# Design review: a two-helix minibinder against a MerR-family regulator

The target is a MerR family transcriptional regulator from Chloroflexota; the chain used here may be one domain of it. MerR-family proteins are DNA-binding proteins that control transcription.

Target sequence: MSNKKATTQPRAKIMRIGELARLAGVTTRTVRYYEELGLMNSESRAQNNYRIYTDLHLYGLRLIRRATLLGLSLAEIKELADVLQEDSTEVKLIQRSIKFLTSHLDRVERKQQELEAYRDMLTREIARLEHLLQSAAARV

The starting design is a 76-residue minibinder.

Starting design: SREEKKEEIKKEIEKLKPQILIALAKFIGQMNKIKKNGGKPPPSEEFKKGVEKTKEMLKKLFEKYDEIMEKVKALQ

Folding the sequences together gives this model.
């Protein structure tokens, strides 16, 4: 039996927003934008009202940046994160995820139908104008 | 064929995106939950294990994505 109670390792380095942004390859404005969206939250401020960040914030920031490069929506990530944040059984978390993704799929399918209708309209108008052009050229 | 390989790679990428979305959302939710409690009771060991499990899943997913993107570059 060991004195396991003392195994609380300190977090890795504490850093300010400037160092966090530099290490993540983003601007401080980007960091604050992610905080505004609720995708990241600074630790307690120091005596001087400085925001404090840890290696977990750096890790998360790098992942968020990569996700945007993949084309993932920050809004969708935040919305699902809020759903998954609540204390719940594993079954409830899975159920909430299914409900969220089903709703998102329905939205995507509706947008797909709208785009298809617009493509059909453009196709018809192009064909109409091509026919008019042919008729106009024949009169000359 | 080259066109068949490109289509298979595209499907692999599209399968990976929802998995990354869910895992990343879970990680962000875990981090926001720590902040919601003000950090005042330290996170439980079970919660910490959950965070590490989520981080490991994210690592595997992004490693797989990086591997797929190298295949895409080879076809360009």
């Amino acid at each position: 039996m060991s004195n396991k109670k003392a195994t609380t390792q300190p977090r890795a380095k504490i850093m300010r927003i400037g160092e966090l942004a530099r290490l993540a390859g983003v601007t401080t404005r980007t960091v604050r934008y992610y905080e505004e969206l609720g995708l990241m939250n600074s630790e307690s401020r120091a005596q001087n009202n400085y925001r404090i960040y840890t290696d977990l914030h750096l890790y998360g920031l790098r992942l968020i940046r990569r996700a945007t490069l993949l084309g993932l929506s920050l809004a969708e990530i935040k919305e699902l994160a809020d759903v998954l944040q609540e204390d719940s059984t594993e079954v409830k978390l899975i159920q909430r995820s299914i409900k969220f993704l089903t709703s998102h799929l329905d939205r995507v399918e509706r947008k797909q139908q709208e785009l298809e209708a617009y493509r059909d309209m453009l196709t018809r108008e192009i064909a109409r104008l091509e026919h008019l052009l042919q008729s106009a050229a024949a009169r000359v | 064929s080259r066109e068949e390989k490109k289509e298979e790679i595209k499907k692999e990428i599209e399968k990976l995106k929802p998995q990354i979305l869910i895992a990343l959302a879970k990680f962000i939710g875990q981090m926001n939950k720590i902040k919601k409690n003000g950090g005042k009771p330290p996170p439980s060991e079970e919660f910490k294990k959950g965070v590490e499990k989520t981080k490991e899943m994210l690592k595997k997913l992004f490693e797989k994505y990086d591997e797929i993107m190298e295949k895409v570059k080879a076809l360009q």

Every structure and every effect described below is computed from predicted models of the interface, not measured at the bench.

The binder sits on the target with two helices. Helix 1 does most of the work: I20, L21, L24, A25, F27, I28 and M31 face a greasy target surface built from L56, L63, I64, L70, I77, L80, A81 and L101. At its end, the N32 side chain hydrogen-bonds to the backbone of target G38 and to N41, while K35 lies against N41. Helix 2 adds K55, L58, F62 and Y65 along target residues L56 to L70, and binder D66 forms a salt bridge with target R66.

## 1. I28→V

I28 sits mid-helix 1, against target L39, I64 and A81. The mutation trims one carbon from a branched, greasy side chain.

Note on I28→V: predicted binding stays put, and the working design remains the starting one. V28 keeps L39 and A81 but gives up I64, which neighboring L24 now touches. That handover may be why the smaller side chain costs nothing visible.

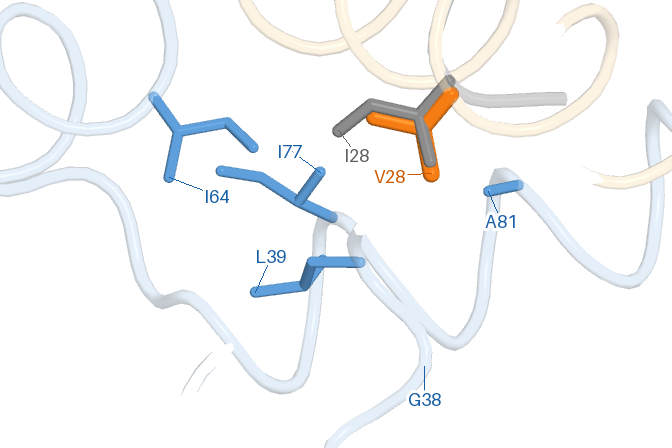
Close-up of I28→V, with the old side chain in gray, the new one in orange and target residues G38, L39, I64, I77 and A81 in blue. Dashes in these pictures mark polar contacts in a single prediction; the text follows the consensus of the predictions, so the two can differ.

## 2. F27→W

F27, also on helix 1, packs against target L56, Y59 and G60. Tryptophan keeps the aromatic character, adds bulk and brings an NH group that can hydrogen-bond.

With F27→W, binding is predicted to come out stronger than for the working design, so W27 is carried forward. The new side chain reaches L39, M40, L56, G60 and I64, and hydrogen-bonds to the backbone of L56. The binder also shifts: I20 gains L63 and A67 but loses L70 and L72, and K17 loses its hydrogen bond to L70. The likely benefit is a larger aromatic surface with a polar group that finds a partner, though the shift may contribute.

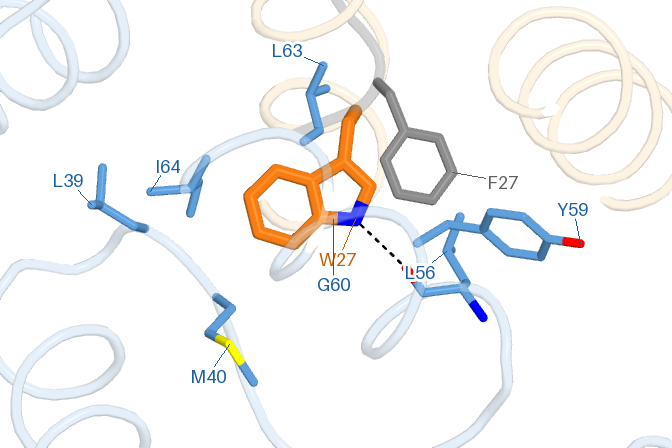
Close-up of F27→W, with target residues L39, M40, L56, Y59, G60, L63 and I64.

## 3. Q30→M

Q30 lies near the edge of helix 1's contact face and only grazes target L56. Methionine replaces its polar amide with a flexible, greasy chain.

Outcome of Q30→M: the predicted complex is left about as stable as before, and Q30 stays. M30 does settle against L56, but W27 already covers that leucine, so the extra contact may be largely redundant.

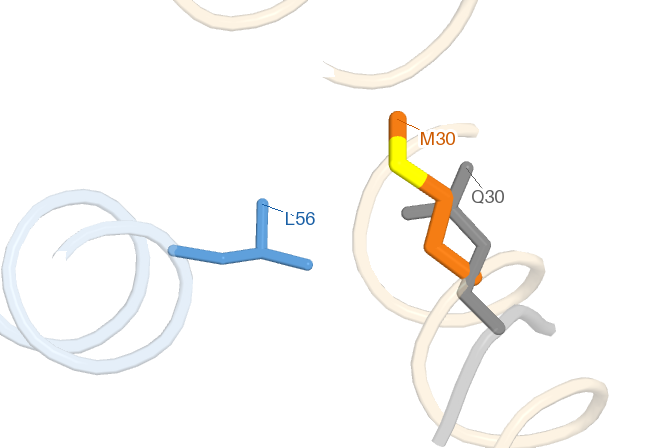
Close-up of Q30→M, with target residue L56.

## 4. F62→M

F62 is on helix 2. In the working design it packs against target Y59, R62, L63 and R66, a patch that mixes greasy surface with two arginines. Methionine is also hydrophobic, but slimmer and more flexible than the aromatic ring.

Swap in F62→M and the binder ends up a stronger one by prediction; M62 joins W27 in the working design. M62 touches the same four residues. Elsewhere, K17 regains its hydrogen bond to the backbone of L70 and I20 regains L72, while A23 loses L63 and I28 loses L80. A flexible side chain may simply suit this mixed patch better than a rigid ring, but the local contacts alone don't show it.

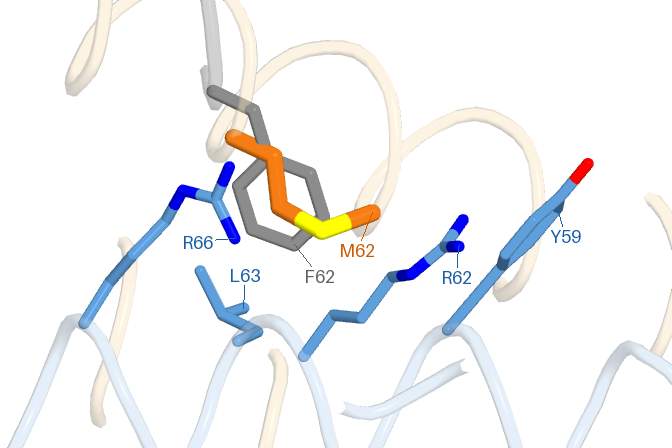
Close-up of F62→M, with target residues Y59, R62, L63 and R66.

## 5. Y65→F

Y65, one step from the end of helix 2's contact face, packs on target R66 and L70. Phenylalanine keeps the ring and removes the hydroxyl.

Binding verdict for Y65→F in the binder: steady, by prediction, and Y65 is kept. F65 holds R66 and L70 and adds L69. The ring appears to do the work here, since no hydrogen bond from the hydroxyl is seen in the working design.

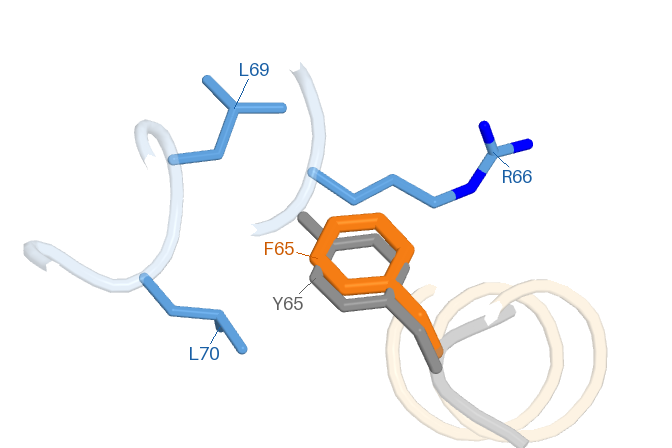
Close-up of Y65→F, with target residues R66, L69 and L70.

## 6. I28→V, on the current background

The same mutation returns now that W27 and M62 are in place. Here I28 packs on target L39, I77, K78 and A81.

The I28→V variant is predicted to bind the target about as well as the working design, which keeps I28. V28 retains L39 and A81 and loses I77 and K78, while M31 picks up L39. As before, a slightly smaller greasy side chain seems to be enough at this position.

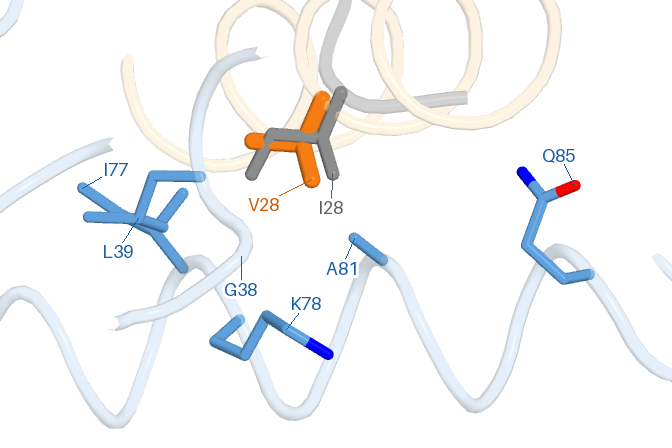
Close-up of I28→V on the current background, with target residues G38, L39, I77, K78, A81 and Q85.

## 7. K59→L

Binder K59, on helix 2, has no steady contact with the target. Leucine exchanges its charge for a compact greasy group.

Note on K59→L: predicted binding doesn't move, and K59 stays. L59 now rests on the target's Y59, yet this single added contact brings no visible gain, perhaps because it lies at the margin of the interface.

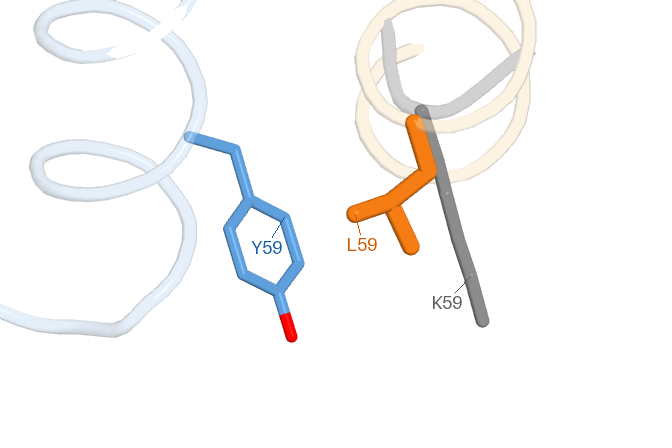
Close-up of K59→L, with target residue Y59.

## 8. K15→E

K15 is near the start of helix 1's contacting stretch but touches nothing on the target itself. Glutamate reverses its charge.

With K15→E, binding comes out about equal to the working design in the prediction, and K15 is retained. E15 has no steady contact either. The only listed change is distant, where N32 no longer packs on Q85. A charge with no partner nearby would be expected to matter little.

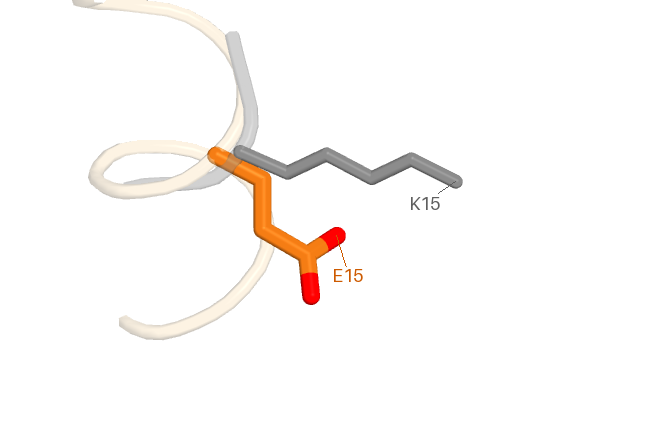
Close-up of K15→E, where no target residue is close enough to be drawn.

## 9. L58→A

L58 faces the target from helix 2, packing on Y59 and L63. Alanine cuts the side chain back to a single methyl group.

Outcome of L58→A: the complex is predicted to be less stable, so L58 stays. A58 still touches Y59 and L63, but with much less surface. Around it, I20 loses L63 and L72 and L21 loses I77, while L16 gains L70. The likely reason is lost greasy bulk at a buried spot.

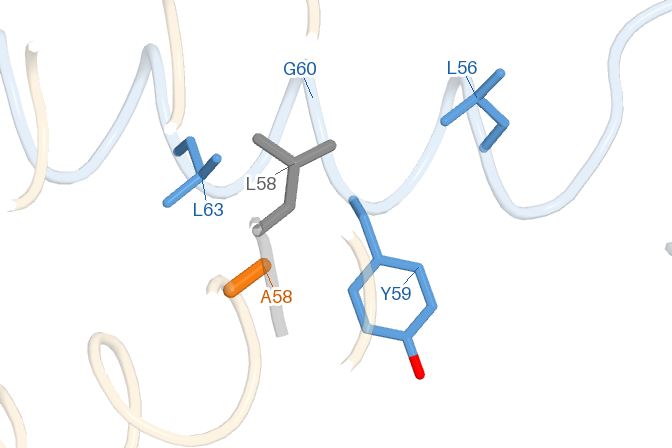
Close-up of L58→A, with target residues L56, Y59, G60 and L63.

## 10. K55→M

Binder K55, at the start of helix 2's contacts, packs on target D55, L56 and Y59 and makes a salt bridge with D55. Methionine keeps a long chain but removes the charge.

Swap in K55→M and the binder is expected to bind just like the working design, which keeps K55. M55 touches the same three residues without the salt bridge; farther away, M31 loses N41 and N32 loses Q85. Retained packing may offset the missing charge pair.

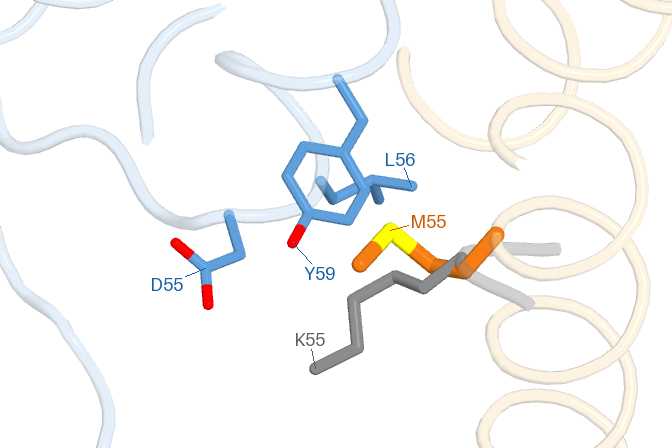
Close-up of K55→M, with target residues D55, L56 and Y59.

## 11. L24→F

L24 is central on helix 1, set among target L63, I64 and I77. Phenylalanine is greasy too, but larger and flat.

Binding verdict for L24→F in the binder: worsened, by prediction, and L24 remains. F24 keeps all three contacts and adds A67, but I20 loses A67, I28 loses I77 and N32 loses its hydrogen bond to Q85. The bulkier ring probably disturbs its neighbors more than its own added contact repays.

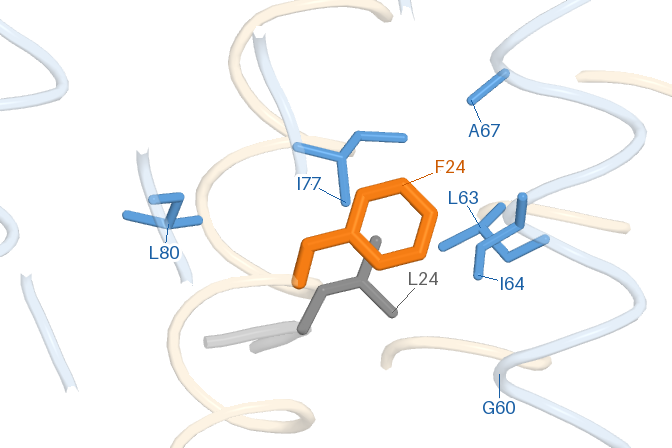
Close-up of L24→F, with target residues G60, L63, I64, A67, I77 and L80.

## 12. P41→N

P41 is in the loop between the helices and packs on target E43. Asparagine is polar and lacks proline's rigid ring.

The P41→N variant is predicted to bind the target about as well as the working design, and P41 stays. N41 of the binder has no steady contact. The backbone hydrogen bond between binder G39 and target S44 also goes, as do M31's contact with target N41 and N32's with Q85; T54 gains L56. These loop contacts seem to contribute little to the prediction.

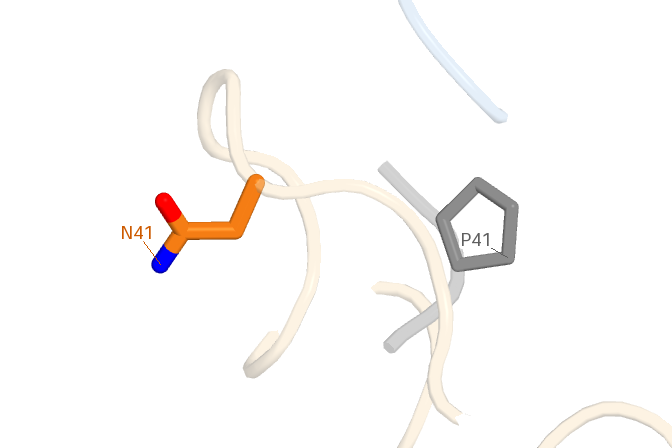
Close-up of P41→N, with the old binder laid onto the new pose and no target residue close enough to be drawn.

## 13. L24→V

Back at L24, still packed on target L63, I64 and I77, valine tests a shorter, branched side chain.

Note on L24→V: predicted binding goes down, and L24 is kept. V24 touches the same three residues and nothing else is seen to change, so the contact list doesn't explain the drop. Less greasy surface in the same pocket is a plausible cause.

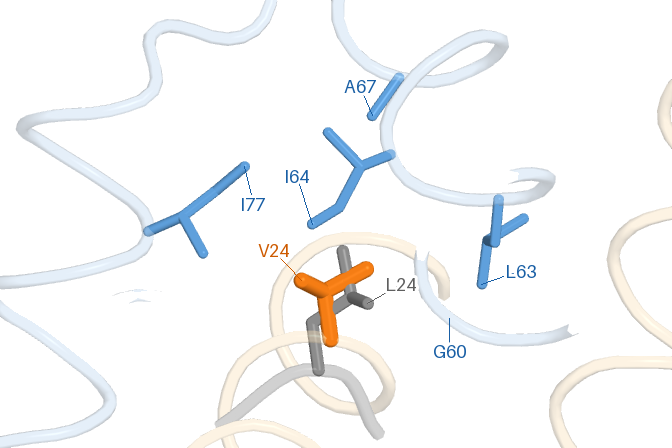
Close-up of L24→V, with target residues G60, L63, I64, A67 and I77.

## 14. L24→Y

The same leucine, with the same three contacts, is now replaced by tyrosine, which brings both a large ring and a hydroxyl.

With L24→Y, binding is predicted to come out far weaker than for the working design, so L24 stays. Y24 hydrogen-bonds to the backbone of L39 and packs on I64, I77, L80 and A81, but leaves L63. I20 loses L72, L21 loses I77 and A25 loses A81. A bulky, partly polar group looks poorly suited to this greasy spot, even with a hydrogen bond.

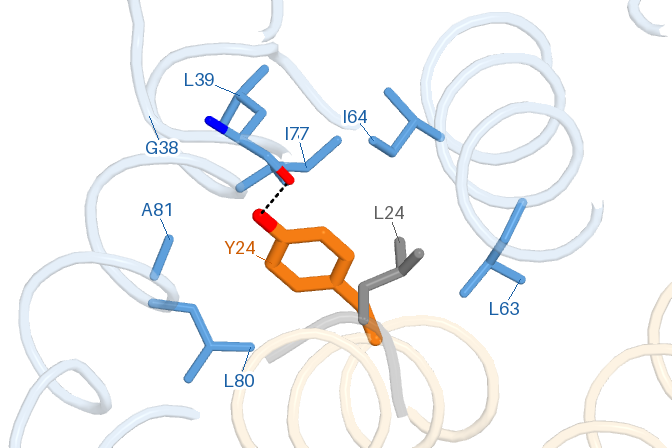
Close-up of L24→Y, with target residues G38, L39, L63, I64, I77, L80 and A81.

## 15. K35→Y

K35, near the end of helix 1, packs on target N41. Tyrosine trades a flexible, charged chain for a large aromatic one.

Outcome of K35→Y: the complex is predicted to be strongly destabilized, and K35 remains. Y35 actually touches more, namely N41, E43 and H57, and N32 gains a hydrogen bond to the backbone of G38. But I20 loses L63 and A67, and W27 loses M40. The bulk may cost more in the core than it earns at the edge, though the contacts don't fully account for so large a drop.

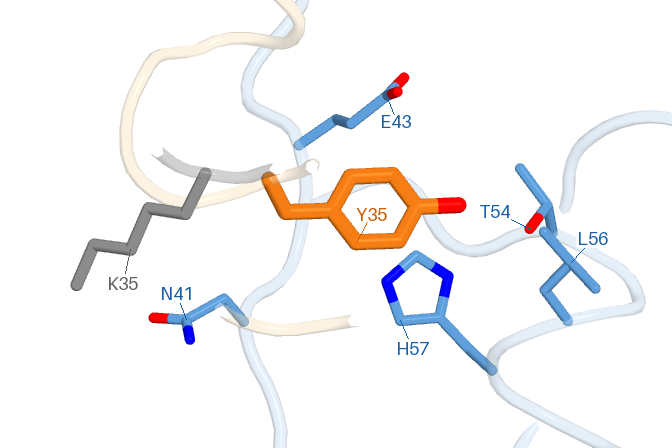
Close-up of K35→Y, with the old binder laid onto the new pose and target residues N41, E43, T54, L56 and H57.

## 16. I13→L

I13, early in helix 1, only just reaches target L70. Leucine has the same size and greasiness with a different branching.

Swap in I13→L and the binder is predicted to perform just like the working design, which keeps I13. L13 makes the same faint contact with L70, as might be expected from so conservative a change at the fringe.

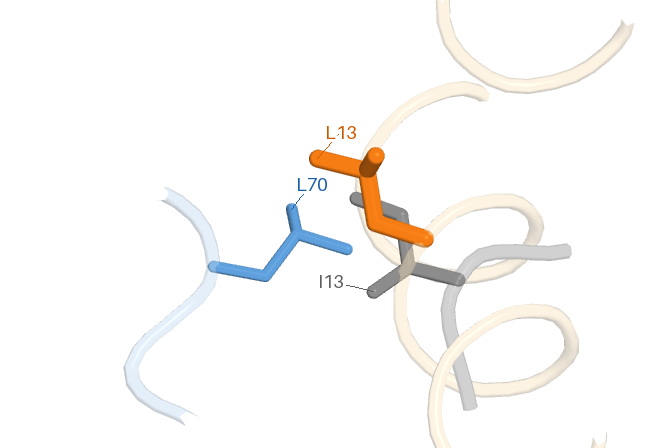
Close-up of I13→L, with target residue L70.

## 17. L21→A

L21, on helix 1, packs on target L72, I77 and L101. Alanine removes most of its greasy side chain.

Binding verdict for L21→A in the binder: steady, by prediction, and L21 stays. A21 keeps only I77, and N32 loses its contact and hydrogen bond with Q85. Neighboring greasy residues may cover enough of this area to compensate.

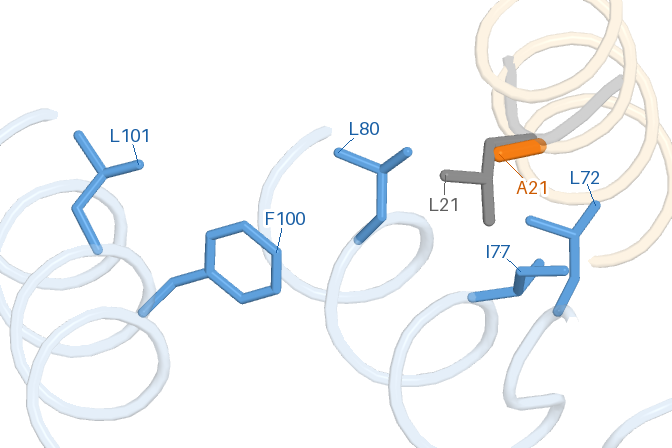
Close-up of L21→A, with target residues L72, I77, L80, F100 and L101.

## The final design

The best design overall is the start plus F27→W and F62→M. Together they are predicted to make it a far stronger binder than the start, with a confidently modelled interface.

Final design: SREEKKEEIKKEIEKLKPQILIALAKWIGQMNKIKKNGGKPPPSEEFKKGVEKTKEMLKKLMEKYDEIMEKVKALQ

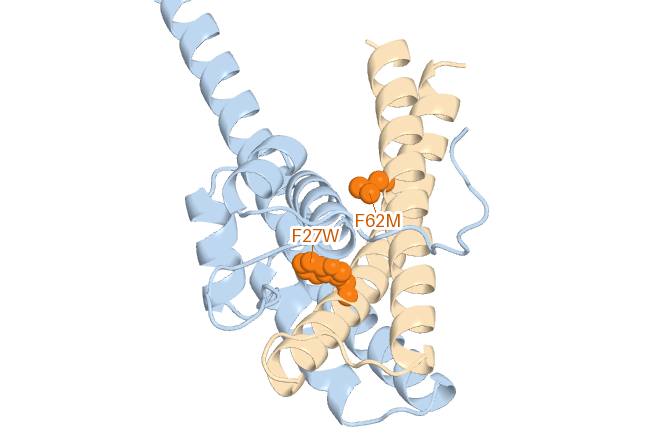
The whole final complex, with the target in pale blue, the binder in pale orange and the side chains that differ from the start as orange spheres.

## What this target wants from a binder

The predictions favor a greasy helix 1 laid across L63, I64, I77 and A81, with a second helix along L56 to R66.

Position 24 is the most demanding one tested. It favors leucine: valine is predicted to be weaker, phenylalanine weaker and tyrosine much weaker, so avoid both trimming and aromatic bulk there. Position 27 favors a large aromatic, with tryptophan ahead of phenylalanine beside L56, G60 and I64. Position 62 favors flexible methionine over phenylalanine near L63 and the two arginines, at least with W27 present. Position 58 wants more greasy bulk than alanine offers. At position 35, keep lysine and avoid tyrosine, although the reason is uncertain.

Other positions are more forgiving. Valine serves at 28 on both backgrounds, phenylalanine at 65, methionine at 55 and even alanine at 21. Changes at 13, 15, 30, 41 and 59 also leave the prediction about level, so they are places to adjust other properties, one at a time, rather than to seek tighter binding.

The broader lesson is that counting contacts misleads here. Y35 and Y24 both gain new ones and are still predicted to bind far worse, while M62 improves the prediction with the same neighbors as before. Fit in the greasy center, and leaving the surrounding side chains undisturbed, appears to matter more than added reach at the edge.